Designing a minibinder against TsaE

This site on TsaE, a tRNA threonylcarbamoyladenosine biosynthesis protein from Mycoplasmatota, poses a problem of mixed chemistry. Aromatic and aliphatic side chains lie among hydroxyls, carboxylates and lysines, many of them on loops. A binder has to cover the nonpolar surface while compensating any polar groups it cuts off from water.

The target sequence is: MQKEIKCNTIQELQEWVNNNFDLFNQKKIILLDGDLGAGKTTLVQLIGKKLGIKQKITSPSFSYMKTYDGLVHIDLYNYKGDLEEFEDYFEDNIVCIEWSNLKEINYANCIKIQASLLDNDFHHFEIKEII

The starting design, a helical minibinder of 94 residues, is: SEEARERYAEEVEAFVEKLREDPRELRRQIREVAEAAGGDEEVFLIVYNLMDIKESRELFDDEELEEILIEMYEMAEERGLEEELAERMRELLR

Modelled complex:
């Protein structure tokens, strides 16, 4: 397991995803925090690529959730409802939740990842918690 | 849709061109628009999605990026946000 990476290429980030994929698949729920442009959705896209998803994976922001075969992608930014409304979709899927810090989330098994944009166009991804 | 593609082609093509030519400047401009919005949720959603598309540029070719932007306009139309999106796009492309 590689708990963090600083990278500026998609290939580096894909390798980091590949190296941690067994953990992601074990825990299923991935909580993604980070500011605008930090790379959260890019990380989800690469998880989807590892899962073999052929569809374009894009932010669900206007619709709050998008589902794919093996992946649920949630964005809580302007979501006013309860996260429980989406939980029927979680079974058998990796669930990536962007802007997870905006809701109180108490899942018994999840991973928290912080994404940050650094100077010089490098991005930092760090597994902050494994529950 | 074909209608949305025709309606928004100029802005969409210009955004993809700018994204390829100077992604760092585009990032700066998107963040400037977000800061000027002062917490306006609709503006932030628009700029967040545009930033997302920009950050994904290496995963998609130009035609794919254009289709993603057209889909964004279609979603905006469903929500009554297409004029706000167009205004933000014009700001970013000036």
């Amino acid at each position: 397991m590689q708990k963090e990476i600083k990278c500026n290429t998609i290939q580096e980030l894909q390798e980091w995803v590949n190296n941690n994929f067994d953990l992601f698949n074990q825990k299923k729920i991935i909580l993604l925090d980070g500011d605008l442009g930090a790379g959260k959705t890019t990380l989800v896209q690469l998880i989807g690529k590892k899962l073999g998803i052929k569809q374009k994976i894009t932010s669900p922001s206007f619709s709050y959730m998008k589902t794919y075969d093996g992946l649920v992608h949630i964005d809580l930014y302007n979501y006013k409802g309860d996260l429980e409304e989406f939980e029927d979709y979680f079974e058998d899927n990796i669930v990536c939740i962007e802007w997870s810090n905006l809701k109180e989330i108490n899942y018994a098994n999840c991973i928290k990842i912080q994404a940050s944009l650094l100077d010089n166009d490098f991005h930092h991804f760090e597994i902050k918690e494994i529950i | 849709s074909e209608e949305a593609r025709e309606r928004y082609a100029e802005e969409v093509e210009a955004f993809v061109e700018k994204l390829r030519e100077d992604p760092r400047e585009l990032r700066r401009q998107i963040r400037e628009v977000a800061e000027a919005a002062g917490g306006d949720e609709e503006v932030f959603l628009i700029v967040y999605n545009l930033m997302d598309i920009k950050e994904s540029r290496e995963l998609f070719d130009d035609e794919e990026l254009e289709e993603i932007l057209i889909e964004m306009y279609e979603m905006a139309e469903e929500r009554g946000l297409e004029e706000e999106l167009a205004e933000r796009m014009r700001e970013l492309l000036r």

All structures and effects on binding described here are computational predictions, not measurements. Each variant is made from, and compared with, the best design so far, called the template. Edited residues always belong to the binder.

1. Q: What happens when Arg24, in helix 2, is changed to Glu? A: The edit is predicted to impair binding. Arg24 rests against target Asp121 and forms a salt bridge with it, whereas Glu puts a negative charge beside that carboxylate. Trading attraction for repulsion is the likely cost, and the starting design remains the template.

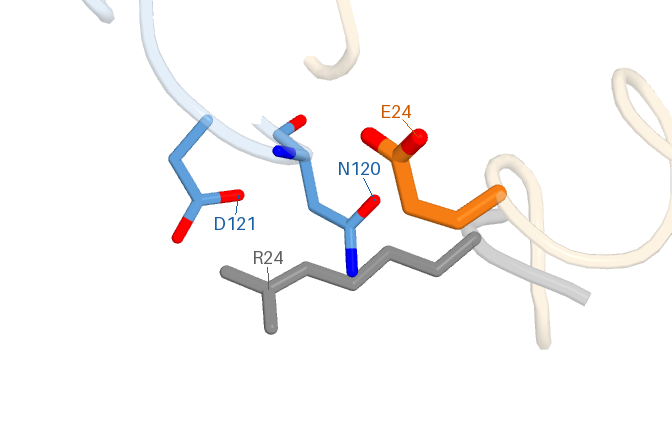
Arg24 to Glu near target Asn120 and Asp121, with the old side chain in gray, the new one in orange and target residues in blue. Dashes in these pictures mark polar contacts in a single prediction; the discussion ignores those that don't recur across predictions.

2. Q: How does the design fare with Glu17 to Arg in helix 1 and Arg79 to Tyr in helix 4? A: The pair is computed to be favorable. Position 17 has no lasting contact with the target in either form. Tyr79 gives up the arginine's hydrogen bond to the backbone of target Phe62 but still lies against that residue, while binder Arg31 and Phe44 lose some nonpolar contact. Pairing two aromatic rings may help, though neither edit is tested alone. Both enter the template.

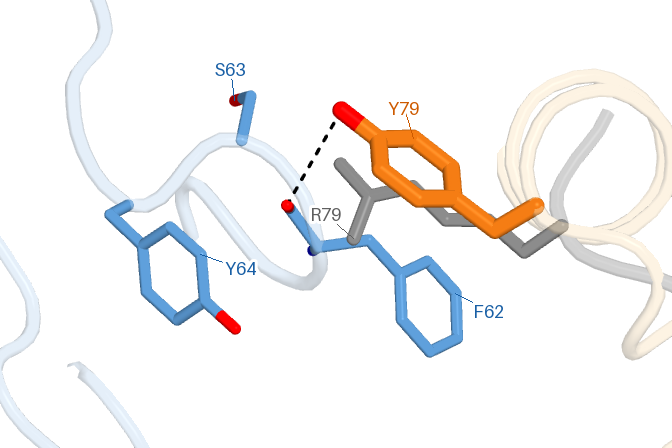
Arg79 to Tyr, with target Phe62, Ser63 and Tyr64.

3. Q: What does Tyr48 to Asp do in helix 3? A: It is predicted to improve binding. Tyr48 touches target Leu36, Asp75 and Trp99 and hydrogen-bonds to Asp75, Glu98 and Trp99. Asp keeps the Leu36 and Trp99 contacts, including the bond to Trp99, but brings a like charge near Asp75. These changes do not readily explain a gain. Possibly the smaller side chain makes room for binder Phe44, which regains contact with target Leu36 and Trp99. Asp48 is carried forward.

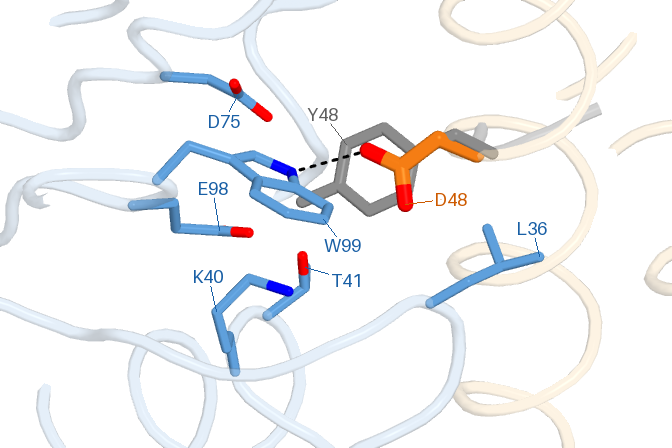
Tyr48 to Asp, with target Leu36, Lys40, Thr41, Asp75, Glu98 and Trp99.

4. Q: What follows from Met75 to Ala and Tyr79 to Gln, both in helix 4? A: The variant is predicted to be neutral. Both new side chains still meet target Phe62. Position 75 loses target Ser61, and binder Leu59 picks up target Leu46. This edge of the interface seems to accept several ways of covering the phenyl ring. The template is unchanged.

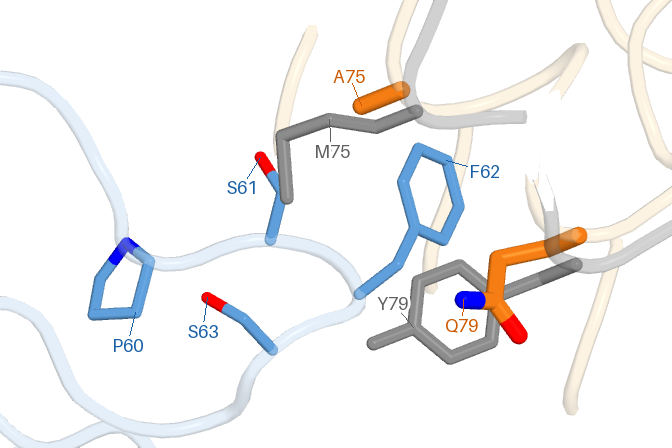
Met75 to Ala and Tyr79 to Gln, with target Pro60, Ser61, Phe62 and Ser63.

5. Q: What is the effect of Glu64 to Trp in helix 4? A: The predicted effect is strongly negative. Both side chains lie against target Lys56, so the contacts alone do not account for the drop. A carboxylate may simply suit the surroundings of a lysine better than a bulky indole does. Glu64 stays.

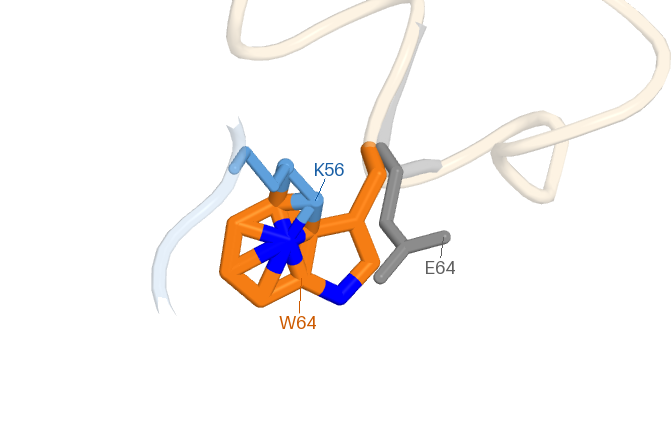
Glu64 to Trp, with target Lys56.

6. Q: How do Phe44 to Val and Glu58 to Val, both in helix 3, compare with the template? A: Together they are computed to be unfavorable. Phe44 spans target Leu36, Tyr77 and Trp99, but Val reaches only Tyr77. Position 58 touches target Ile10 either way. Poorer coverage of the hydrophobic cluster is a plausible cause, although the edits are not separated. Neither is kept.

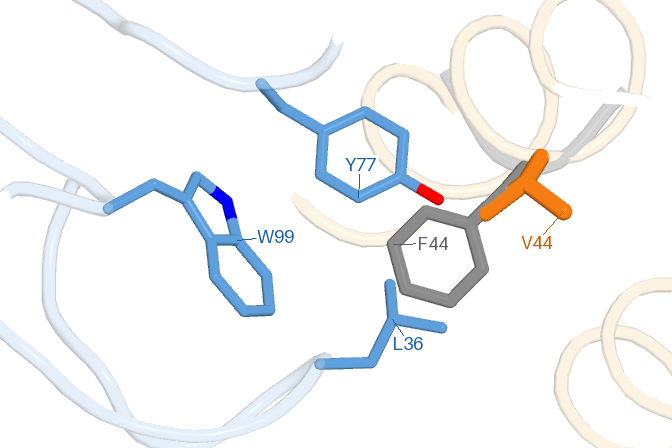
Phe44 to Val, with target Leu36, Tyr77 and Trp99.

7. Q: What if helix 3 takes both Leu45 to Tyr and Leu59 to Tyr? A: This variant is predicted to be highly deleterious. Tyr45 retains target Phe62 and Tyr77 and adds a hydrogen bond to the backbone of target Ser61. Tyr59 retains target Ile10 and Gln45 and adds Leu46, while binder Glu41 loses touch with target Asn78. Added contacts need not mean a better fit, and one or both rings may be too bulky here. The template keeps its leucines.

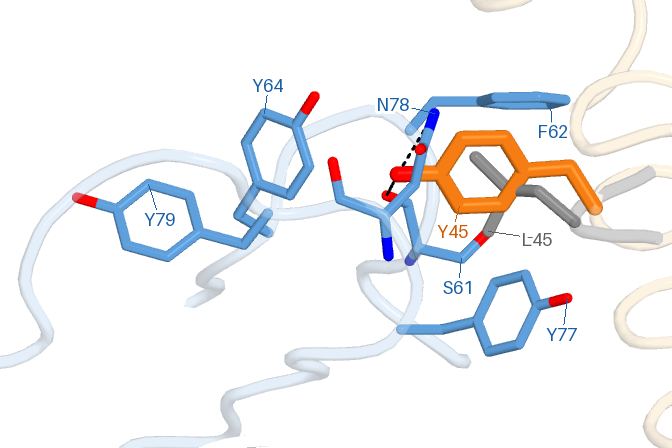
Leu45 to Tyr, with target Ser61, Phe62, Tyr64, Tyr77, Asn78 and Tyr79.

8. Q: What comes of Glu41 to Tyr with Leu59 to Trp, at opposite ends of helix 3? A: The pair is predicted to impair binding severely. Tyr41 still touches target Asn78 but cannot form the glutamate's salt bridge with target Lys80. Trp59 keeps target Ile10 and exchanges target Gln45 for Leu46 and Lys49. The lost charge pair, the added bulk or both could be responsible, and the edits are dropped.

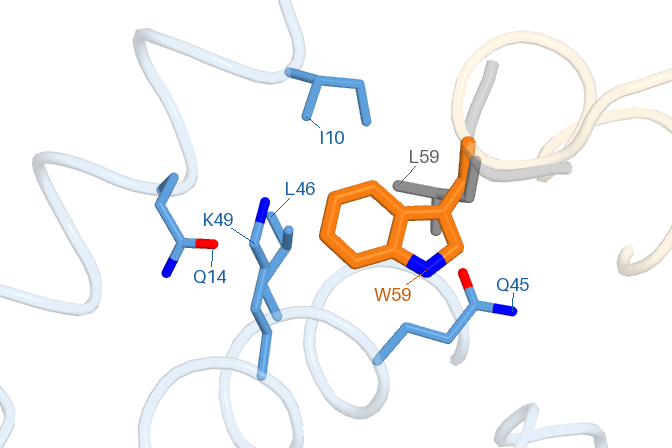
Leu59 to Trp, with target Ile10, Gln14, Gln45, Leu46 and Lys49.

9. Q: How does helix 3 respond to Glu41 to Met and Phe44 to Ile? A: The predicted effect is negative. Met41 lies along target Tyr77 and Asn78, with no salt bridge to Lys80. Ile44, like Val before it, holds target Tyr77 but loses Leu36 and Trp99. A branched aliphatic side chain seems to lack the ring's reach, though the missing charge may matter too. The template stands.

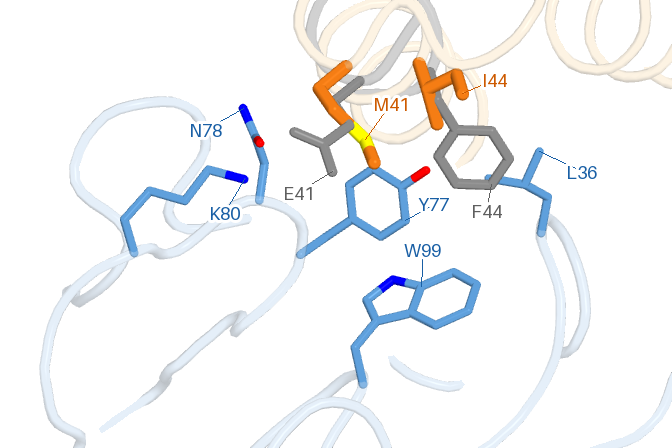
Glu41 to Met and Phe44 to Ile, with target Leu36, Tyr77, Asn78, Lys80 and Trp99.

10. Q: What about Phe44 to Tyr and Leu59 to Glu in the same helix? A: The combination is computed to be very unfavorable. Tyr44 keeps target Tyr77 and Trp99 but loses Leu36. Glu59 leaves target Ile10 and Gln45 for a salt bridge with target Lys49. Both edits give up nonpolar contact, which the new charge pair apparently cannot repay. Neither is adopted.

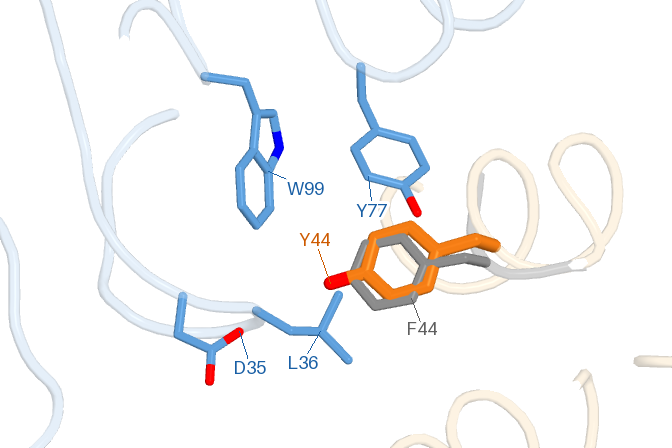
Phe44 to Tyr, with target Asp35, Leu36, Tyr77 and Trp99.

11. Q: What does Met72 to Gln do in helix 4? A: It is predicted to be harmless, but no gain. Met72 leans on target Phe62, whereas Gln hydrogen-bonds to neighboring Ser61. The two interactions appear to be of similar worth, and Met72 remains in the template.

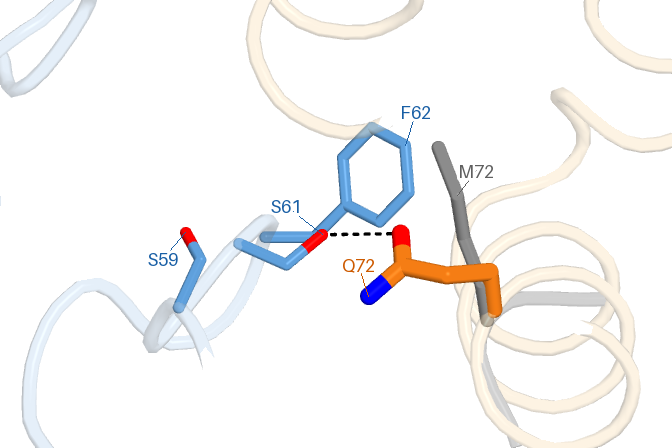
Met72 to Gln, with target Ser59, Ser61 and Phe62.

12. Q: What results from Arg31 to Ile in helix 2 and Asn49 to Thr in helix 3? A: The predicted effect is neutral. Ile31 loses the hydrogen bond to the backbone of target Leu36 and only grazes that residue. At position 49 the hydrogen bond moves from target Ser59 to Ser61, and binder Asp52 takes over the bond to Ser59. This rearrangement may offset the loss. The edits are not carried forward.

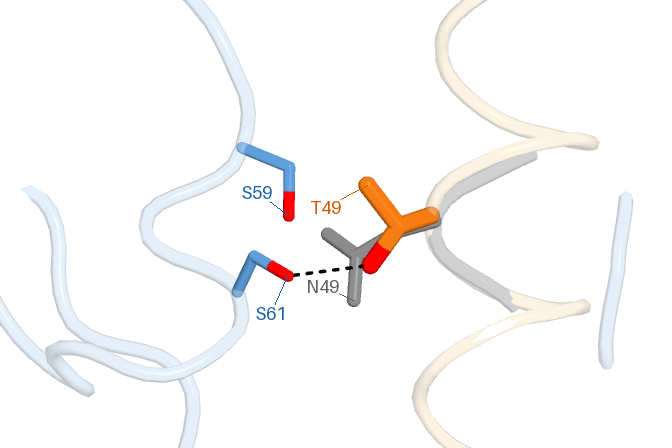
Asn49 to Thr, with target Ser59 and Ser61.

13. Q: How does the design fare with Glu42 to Val and Leu45 to Gln in helix 3? A: The pair is predicted to be beneficial. Position 42 only brushes the target in either form. Gln45 keeps target Phe62, trades Tyr77 for Ser61, and hydrogen-bonds to target Asp75 and Asn78. Binder Glu41 now covers target Tyr77 and makes a backbone hydrogen bond to Asn78. An amide plausibly suits this partly polar patch, although its share of the gain is not isolated. Both edits join the template.

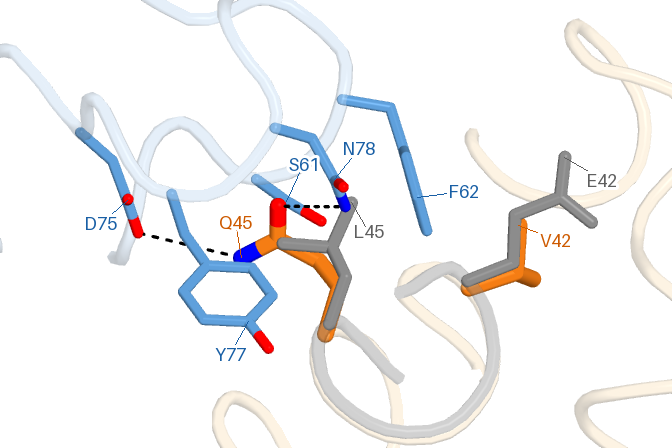
Leu45 to Gln and Glu42 to Val, with target Ser61, Phe62, Asp75, Tyr77 and Asn78.

14. Q: On this template, what is the effect of Met72 to Gln in helix 4 with Glu87 to Arg in helix 5? A: The variant is predicted to be harmful. Met72 now has no stable target contact, nor does either residue at 87. Gln72 again bonds to target Ser61, but binder Gln45 loses its bond to target Asp75 and binder Glu41 leaves target Tyr77. The previously neutral edit may disturb the new polar network, or Arg87 may act indirectly. Neither is retained.

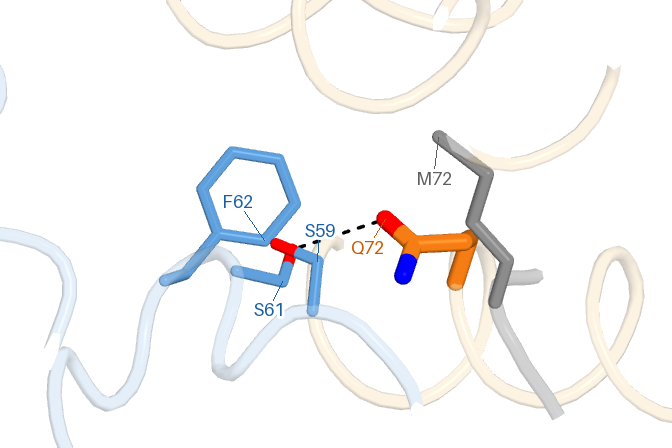
Met72 to Gln beside target Ser59, Ser61 and Phe62.

15. Q: What happens with Glu41 to Asp and Leu59 to Glu in helix 3? A: Binding is predicted to be greatly impaired. Asp41 preserves the salt bridge with target Lys80 and hydrogen-bonds to Tyr77, though binder Gln45 loses its bond to target Asp75. Glu59 again pairs with target Lys49, abandoning target Ile10, Gln45 and Leu46. The large drop in both variants with Glu59 suggests that this patch needs nonpolar cover. The template is unchanged.

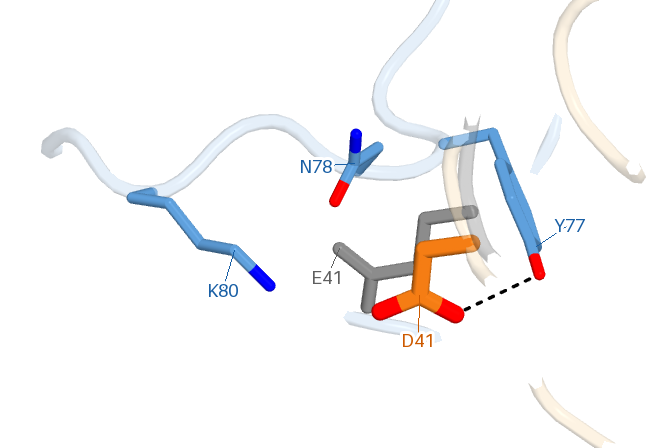
Glu41 to Asp, with target Tyr77, Asn78 and Lys80.

16. Q: What follows from Arg24 to Glu in helix 2 with Asn49 to Val in helix 3? A: The pair is computed to be strongly unfavorable. Glu24 again replaces the salt bridge to target Asp121 with a like charge, and Val49 cannot make the asparagine's hydrogen bonds to target Ser59 and Ser61. The drop is larger than for Glu24 alone, hinting that those bonds matter, although the templates differ. Both edits are discarded.

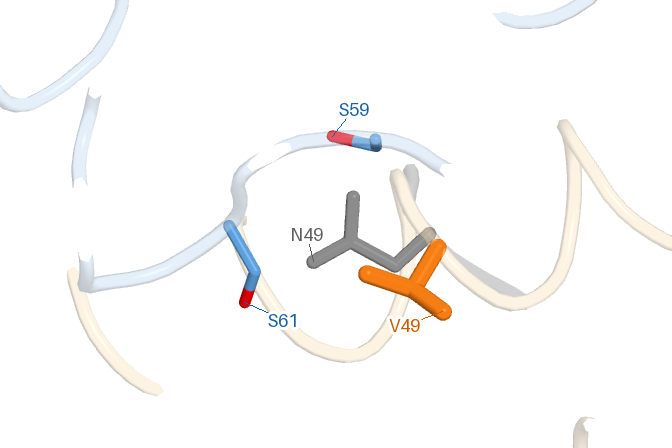
Asn49 to Val, with target Ser59 and Ser61.

The best design is variant 13, which is predicted to bind far better than the start. It carries Glu17 to Arg, Glu42 to Val, Leu45 to Gln, Tyr48 to Asp and Arg79 to Tyr.

Its sequence is: SEEARERYAEEVEAFVRKLREDPRELRRQIREVAEAAGGDEVVFQIVDNLMDIKESRELFDDEELEEILIEMYEMAEEYGLEEELAERMRELLR

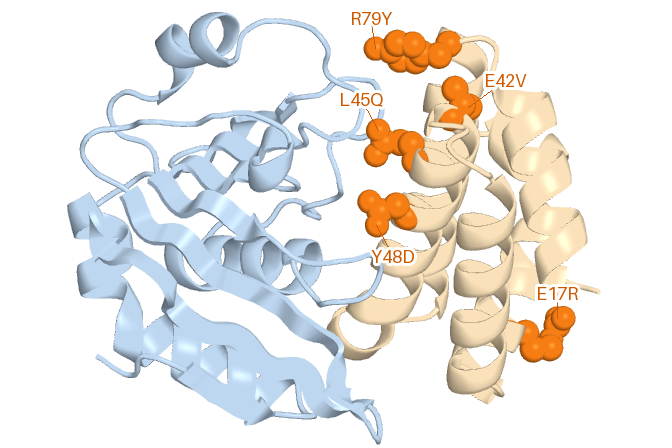
The final complex, with the target in pale blue, the binder in pale orange and side chains that differ from the start as orange spheres.

The predictions favor an interface carried by helix 3, with two hydrophobic anchors: Phe44 across target Leu36, Tyr77 and Trp99, and Leu59 against target Ile10, Gln45 and Leu46. Between them they favor hydrogen-bonding side chains of modest size, with binder Gln45 facing target Asp75 and Asn78, Asp48 facing target Trp99, and Asn49 facing target Ser59 and Ser61. Around these, the preferred charges complement the target: Arg24 for target Asp121, Glu41 for target Lys80 and Glu64 near target Lys56. Binder positions 75 and 79, beside target Phe62, appear more permissive.

Although much of the evidence comes from paired edits, the predictions argue against an acid at binder position 24, an uncharged residue at 41, a smaller aliphatic residue at 44 and a nonpolar one at 49. They also disfavor large aromatic rings at 45, 59 or 64, and giving up the hydrophobic contact at 59 for a salt bridge.